A tyrosine, with two aspartates just before it along the same strand, is the landmark of this site on putative Amoebiasin-1 from Entamoeba invadens. A 78-residue minibinder lays one of its own strands alongside it.

Target sequence: MSLTEKNNGQTIQMTFGQKQKITLNGNPTTGYSWMVIESTGVTADIDYVQDPCEPGMCGVPGTYTITLTATQRGEGQIVLAYKRAWETKAPASKFSLKLSIL

Starting binder: SVAVRLRQTKDGLELVYVDYKGRTPREVYAEVRRQVREIAERNRLNYSVALVGDIIQIQLGDRFYRLDLKKGTLTRLN

The two are predicted to dock like this:
């Protein structure tokens, strides 16, 4: 089962070693991407693939897949930011979850 | 015949080579992702890897890189 933007800010339960999929929209051709800014009790694997496209057909929004792996029992957190890597200003969007890892 | 070779140095990530001709961007991406994950896990860093056309975007901890497959170059973004 995949979480989406609708689950932003929620508390979810995981068991140690569990993987949890999150699906978020984005358009990296604008220079923005989802990236991990904080993680506690989990690791995150962020994956986005857009194969080469024909001229004029690039630039459409796509889907980031983030896979969390629970690595530490207790209370945890993941915070993702949608931002340009080189900018220090506030990100355009954030996605976060609070985690209860058993 | 690995499609790409990345190396961690004290100054960050370096590209040793990339063999893009005769391979798809997805094939190079898969090998980049595997190597970046290995480096990140060894160093207890967060990481992310994305393929956008012929560009692979890499996060290792708080450092971000752009691997341009057509040019065969790795550029640190911050």
């Amino acid at each position: 089962m995949s979480l989406t933007e609708k689950n932003n800010g929620q508390t979810i339960q995981m068991t140690f070693g569990q993987k949890q999929k999150i699906t978020l929209n984005g358009n990296p051709t604008t220079g923005y991407s989802w990236m991990v800014i904080e993680s506690t009790g989990v690791t995150a694997d962020i994956d986005y693939v857009q194969d080469p496209c024909e001229p004029g057909m690039c630039g459409v929004p796509g889907t980031y897949t983030i896979t969390l792996t629970a690595t530490q029992r207790g209370e945890g957190q993941i915070v993702l930011a949608y931002k340009r890597a080189w900018e220090t200003k506030a990100p355009a969007s954030k996605f976060s979850l609070k985690l209860s890892i058993l | 015949s690995v499609a790409v070779r990345l190396r961690q140095t004290k100054d960050g990530l370096e590209l040793v080579y990339v063999d893009y001709k005769g391979r798809t961007p997805r094939e190079v991406y898969a090998e980049v992702r595997r190597q970046v994950r290995e480096i990140a896990e060894r160093n207890r860093l967060n990481y992310s890897v994305a393929l956008v056309g012929d560009i692979i975007q890499i996060q290792l901890g708080d450092r971000f890189y752009r691997l341009d497959l057509k040019k065969g170059t790795l550029t640190r973004l911050n």

All structures and outcomes here come from model predictions, and none from experiment.

The binder's third strand pairs with the target's backbone from Ile46 to Gln50, passing the landmark Tyr48, while its first helix faces the target's Asp45, Asp47 and Val49. Each variant makes one replacement in the parent sequence, the best design up to that point.

## Variant 1: position 5

Q: The binder's Arg5, on its first strand, has no lasting contact with the target. What happens with glutamate in its place?

A: The variant scores level with the parent sequence, so arginine stays. Glutamate makes no lasting contact either, which probably explains why reversing the charge matters so little.

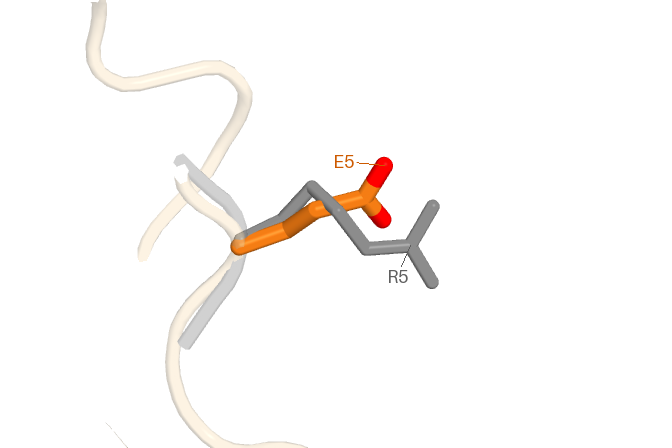
Glutamate in place of the binder's Arg5, with the old side chain gray and the new one orange; target residues, blue in close-ups, are too distant to appear. These views use one predicted model apiece and draw its polar contacts as dashes; the text counts only contacts that most of the models share.

## Variant 2: position 47

Q: Tyr47, on the binder's third strand, only grazes the target's Ala44 and Asp45. How does serine fare in its place?

A: It is expected to enhance affinity greatly and joins the parent sequence. Ser47 forms backbone hydrogen bonds with the target's Ala44 and Ile46 and also hydrogen-bonds to Asp45. The binder's Arg37 gains salt bridges to the target's Asp45 and Asp47, while its Arg33 loses one to Asp45. Removing the bulky ring probably lets the strands pair over a longer stretch.

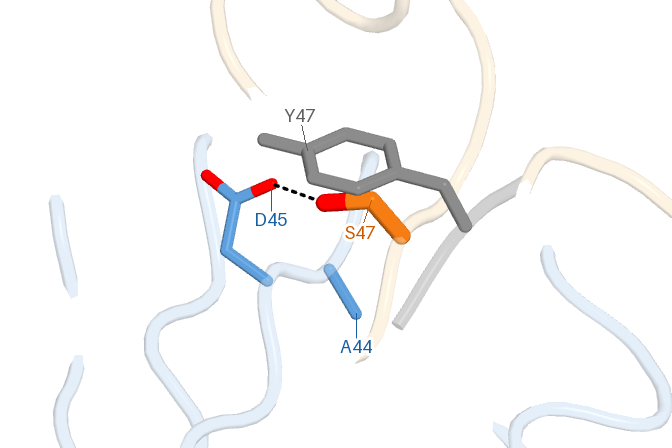
Serine in place of the binder's Tyr47, with the target's Ala44 and Asp45.

## Variant 3: position 26

Q: In the binder's first helix, Arg26 rests against the target's Val49. What does glutamine do in its place?

A: Predicted affinity is essentially unchanged, and arginine is kept. Gln26 just brushes the target's Val49, Gln50 and Pro52, suggesting that neither the arginine's charge nor its packing contributes much.

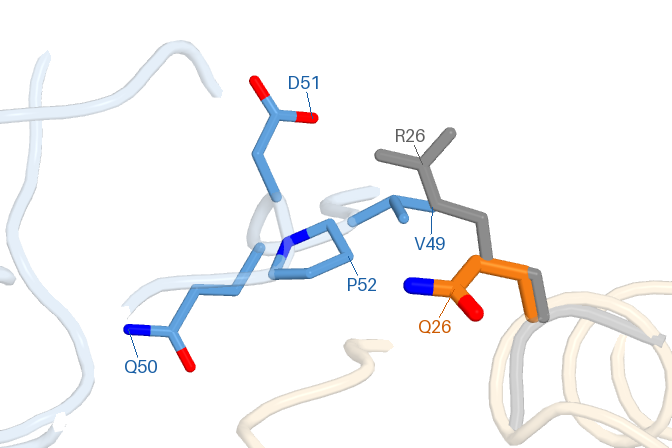
Glutamine in place of the binder's Arg26, with the target's Val49, Gln50, Asp51 and Pro52.

## Variant 4: position 49

Q: The binder's Val49, in the third strand, pairs through its backbone with the target's Ile46 and Tyr48. What about isoleucine in its place?

A: This variant scores above the parent sequence and succeeds it. The pairing is the same, and the binder's neighboring Ser48 gains a hydrogen bond to the backbone of the target's Trp34. The new side chain makes no contact that explains the gain. It may steady the strand, since it keeps valine's strand-favoring branch near the backbone and adds a little bulk.

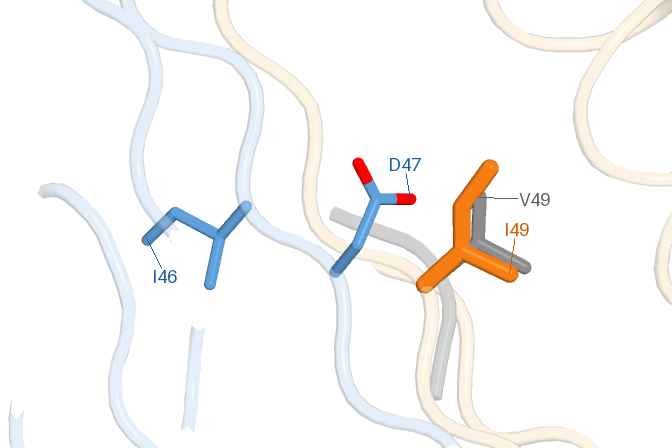
Isoleucine in place of the binder's Val49, with the target's Ile46 and Asp47.

## Variant 5: position 48

Q: The binder's Ser48 lies against the target's Ile46 and hydrogen-bonds to the backbone of Trp34. What follows from proline in its place?

A: A large drop in affinity is predicted, so serine remains. Pro48 touches the target's Val36 and Ile46, but the Trp34 bond is gone. The binder also loses Ser47's backbone bond to Ile46, Arg37's salt bridge to Asp47 and Val52's packing on Tyr48. Proline's rigid ring and missing amide hydrogen likely distort the paired strand.

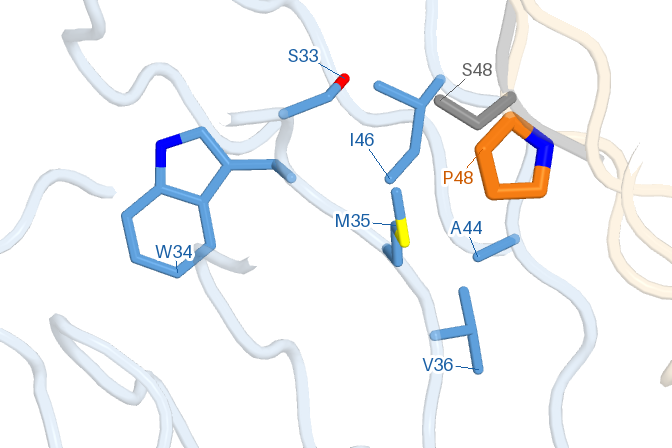
Proline in place of the binder's Ser48, with the target's Ser33 to Val36, Ala44 and Ile46.

## Variant 6: position 49

Q: The binder's Ile49 makes backbone bonds with the target's Ile46 and Tyr48. How does phenylalanine do in its place?

A: It scores below the parent sequence, which keeps isoleucine. The pairing survives, but the binder's Arg37 loses a hydrogen bond to the backbone of the target's Ile46. The ring may crowd a space better suited to a compact, branched side chain.

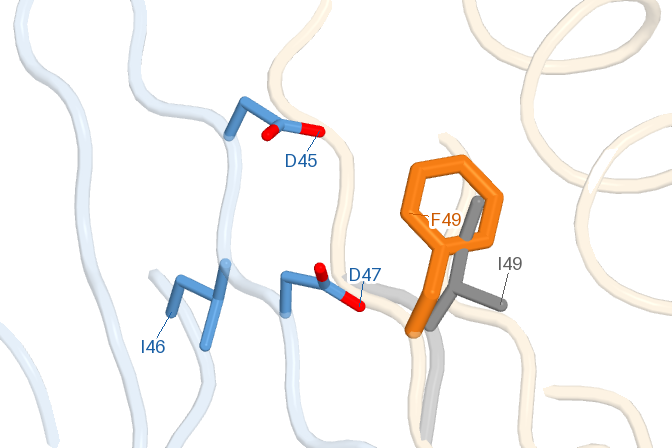
Phenylalanine in place of the binder's Ile49, with the target's Asp45, Ile46 and Asp47.

## Variant 7: position 46

Q: Asn46, in the loop before the binder's third strand, touches the target's Val36 and hydrogen-bonds to Ser39 and the backbone of Ala44. What comes of methionine in its place?

A: The replacement is expected to reduce affinity sharply and is dropped. Met46 lies against the target's Val36, Ile37 and Glu38 without either hydrogen bond, and the binder shifts. In its helix, Tyr29, Arg33 and Arg37 lose contacts with the target's Val49, Asp47 and Ile46, respectively. Asparagine's amide seems to anchor the binder in a way that a nonpolar chain cannot.

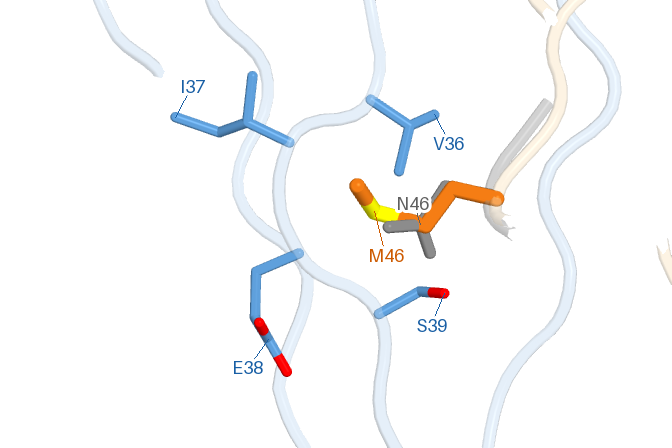
Methionine in place of the binder's Asn46, with the old binder laid onto the new pose and the target's Val36 to Ser39 drawn.

## Variant 8: position 64

Q: On the binder's fifth strand, Phe64 packs against the target's Met35 and Ala85. What is the effect of leucine in its place?

A: Predicted affinity falls, and phenylalanine stays. Leu64 reaches the same target residues, so the contacts alone do not explain the loss. A flat ring may simply fit this hydrophobic patch better.

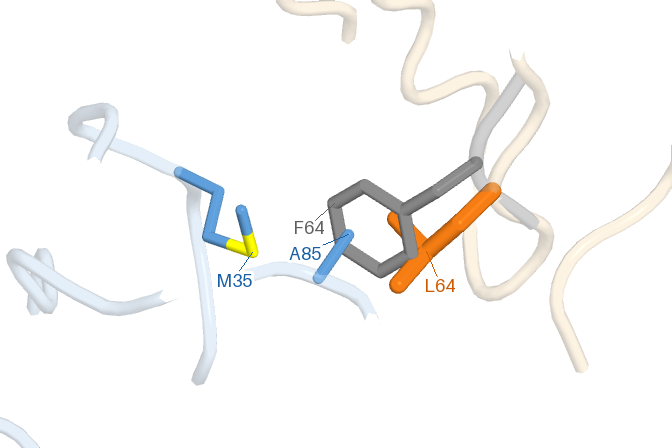
Leucine in place of the binder's Phe64, with the target's Met35 and Ala85.

## Variant 9: position 53

Q: Gly53, in the loop after the binder's third strand, hydrogen-bonds through its backbone to the target's Gln50. What happens with serine in its place?

A: The variant scores below the parent sequence and is set aside. The bond to Gln50 persists, leaving no obvious cause among the contacts. The loop may need backbone angles that glycine adopts most easily.

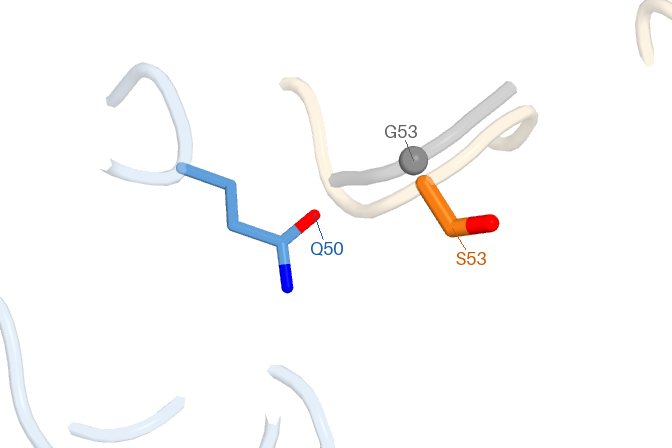
Serine in place of the binder's Gly53, with the target's Gln50.

## Variant 10: position 29

Q: The binder's Tyr29, in the first helix, hydrogen-bonds to the target's Asp47 and leans on Val49. What does valine do in its place?

A: Valine is expected to reduce affinity, so tyrosine is retained. The binder's Val29 hardly reaches the target's Val49 and loses Asp47. The binder's Arg37 and Val52 also lose their hold on the target's Ile46 and Tyr48, respectively. The short side chain probably cannot span the gap from helix to target.

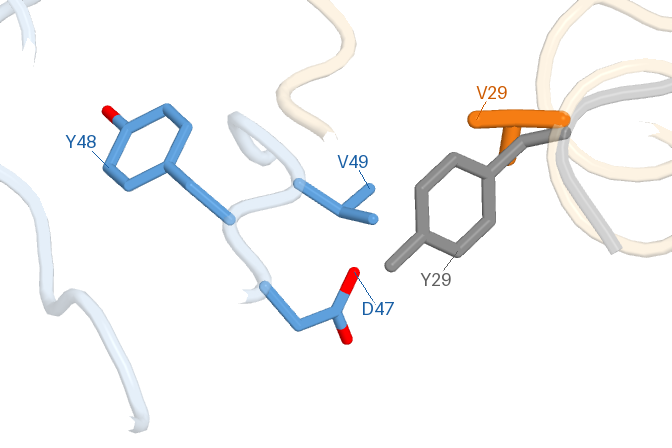
Valine in place of the binder's Tyr29, with the target's Asp47, Tyr48 and Val49.

## Variant 11: position 48

Q: The binder's Ser48 still touches the target's Ile46 and bonds to the backbone of Trp34. How does alanine fare in its place?

A: Alanine scores above the parent sequence and is carried forward. It keeps the packing on the target's Ile46, although the Trp34 bond disappears, as does the contact between the binder's Val52 and the target's Tyr48. A methyl group may suit this hydrophobic neighbor better than a hydroxyl, and unlike proline it leaves the backbone free to pair.

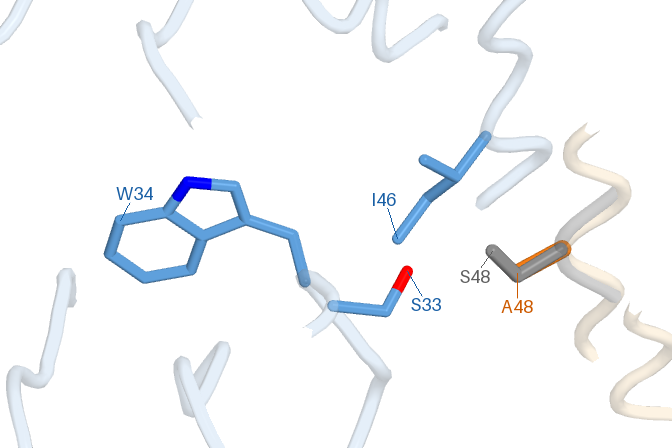
Alanine in place of the binder's Ser48, with the target's Ser33, Trp34 and Ile46.

## Variant 12: position 64

Q: The binder's Phe64 sits on the target's Met35 and Ala85. What about tryptophan in its place?

A: Lower affinity is predicted, and phenylalanine again remains. Trp64 touches the same partners. With both smaller leucine and larger tryptophan falling short, the patch seems to favor phenylalanine's size and shape.

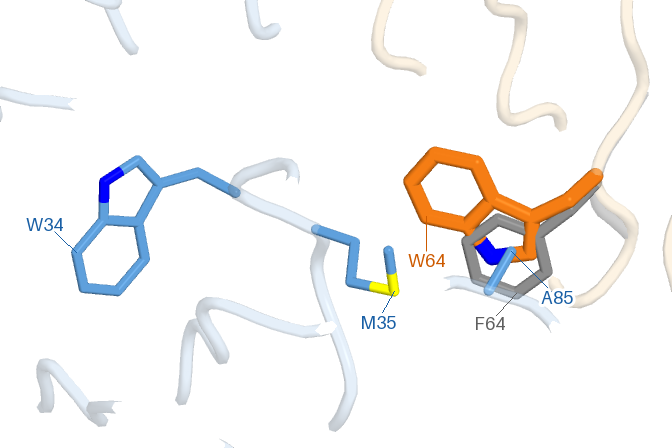
Tryptophan in place of the binder's Phe64, with the target's Trp34, Met35 and Ala85.

## Variant 13: position 37

Q: From the binder's first helix, Arg37 packs on the target's Asp45, forms salt bridges with Asp45 and Asp47, and hydrogen-bonds to the backbone of Ile46. What follows from lysine in its place?

A: The two score about alike, and the parent sequence keeps arginine. Lys37 retains only the packing and salt bridge with the target's Asp45, and the binder's Ser47 loses its hydrogen bond to that residue. A positive charge beside Asp45 appears to be enough.

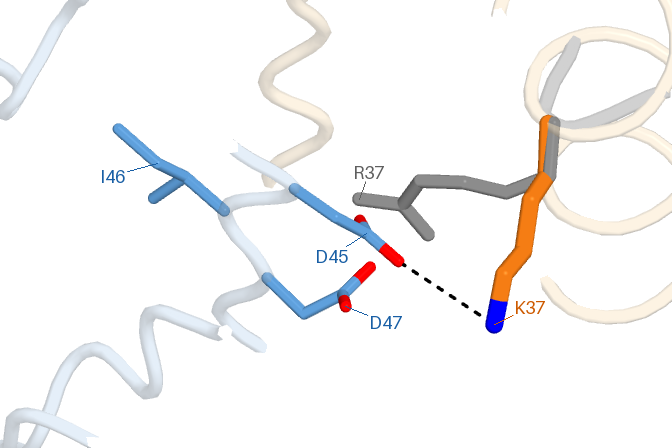
Lysine in place of the binder's Arg37, with the target's Asp45, Ile46 and Asp47.

## Variant 14: position 37

Q: The binder's Arg37 engages the target's Asp45, Ile46 and Asp47. How does glutamine do in its place?

A: This replacement is expected to reduce affinity and is not kept. Gln37 only skims the target's aspartates and forms no salt bridge. Given that lysine is tolerated, the likely cause is the loss of a long, positively charged side chain.

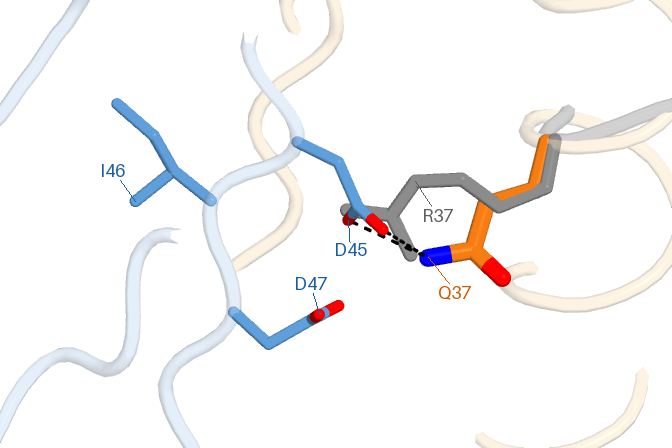
Glutamine in place of the binder's Arg37, with the target's Asp45, Ile46 and Asp47.

## Variant 15: position 46

Q: The binder's Asn46 touches the target's Val36 and bonds to Ser39 and Ala44. What comes of leucine in its place?

A: The variant scores far below the parent sequence, so asparagine stays. Leu46 packs against the target's Val36 and Ser39 without hydrogen bonds, and the binder's Ser47 loses its bonds to the target's Ala44, Asp45 and Ile46. At the other end, the binder's Pro25, Val52 and Gly53 gain contacts with the target's Pro52, Tyr48 and Gln50, apparently without compensating. Leucine is close to asparagine in size, so, as with methionine, the missing amide is the probable cause.

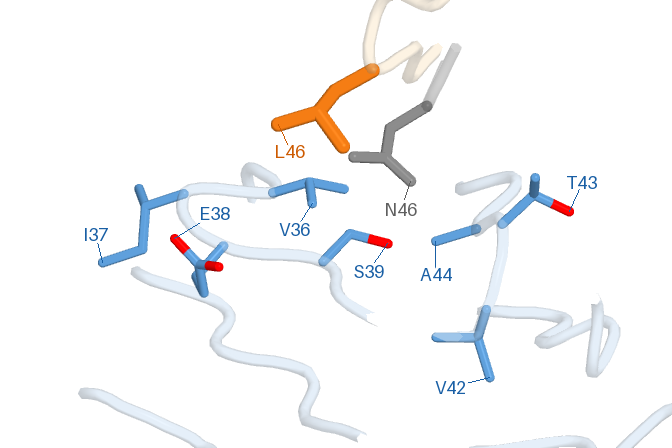
Leucine in place of the binder's Asn46, with the target's Val36 to Ser39 and Val42 to Ala44.

## Variant 16: position 29

Q: The binder's Tyr29 hydrogen-bonds to the target's Asp47 and rests on Val49. What is the effect of tryptophan in its place?

A: Tryptophan is expected to enhance affinity and enters the parent sequence. Trp29 gives up the hydrogen bond but packs against both the target's Asp47 and Val49. Together with the valine result, this suggests that broad coverage matters more here than tyrosine's hydroxyl.

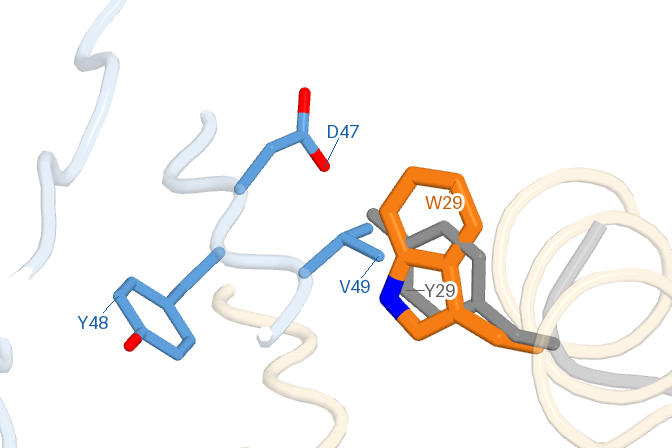
Tryptophan in place of the binder's Tyr29, with the target's Asp47, Tyr48 and Val49.

## What the target wants

The best design carries tryptophan in place of Tyr29, serine in place of Tyr47, alanine in place of Ser48 and isoleucine in place of Val49. It scores far above the starting binder, and its interface is predicted with confidence.

Final binder: SVAVRLRQTKDGLELVYVDYKGRTPREVWAEVRRQVREIAERNRLNSAIALVGDIIQIQLGDRFYRLDLKKGTLTRLN

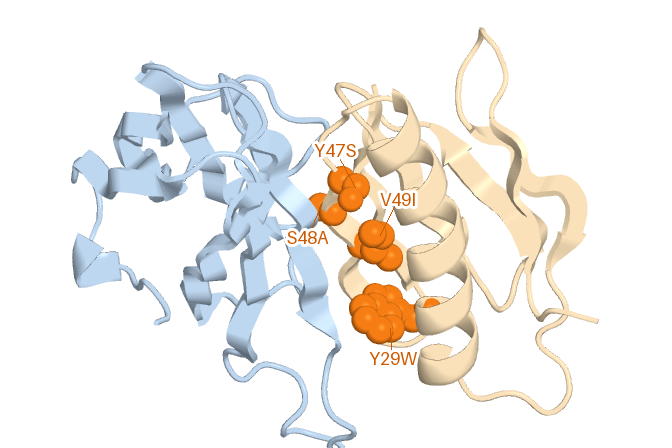
The whole final complex, with the target pale blue, the binder pale orange and the side chains that differ from the start as orange spheres.

The predictions favor a binder strand that pairs with the target's backbone from Ala44 to Gln50. Along that stretch of the binder, they favor asparagine at 46 for hydrogen bonds to the target's Ser39 and Ala44, a small serine at 47, alanine at 48 against the target's Ile46, isoleucine at 49 and glycine at 53.

On the binder's helix, they favor a large aromatic at 29 over the target's Asp47 and Val49, and arginine or lysine at 37 beside Asp45. Phenylalanine at binder position 64 suits the target's Met35 and Ala85, while positions 5 and 26 tolerate the replacements tried.

In the binder, the predictions weigh most heavily against nonpolar side chains at 46, tyrosine's bulk at 47 and proline at 48. They also disfavor valine at 29, glutamine at 37, phenylalanine at 49, serine at 53, and leucine or tryptophan at 64.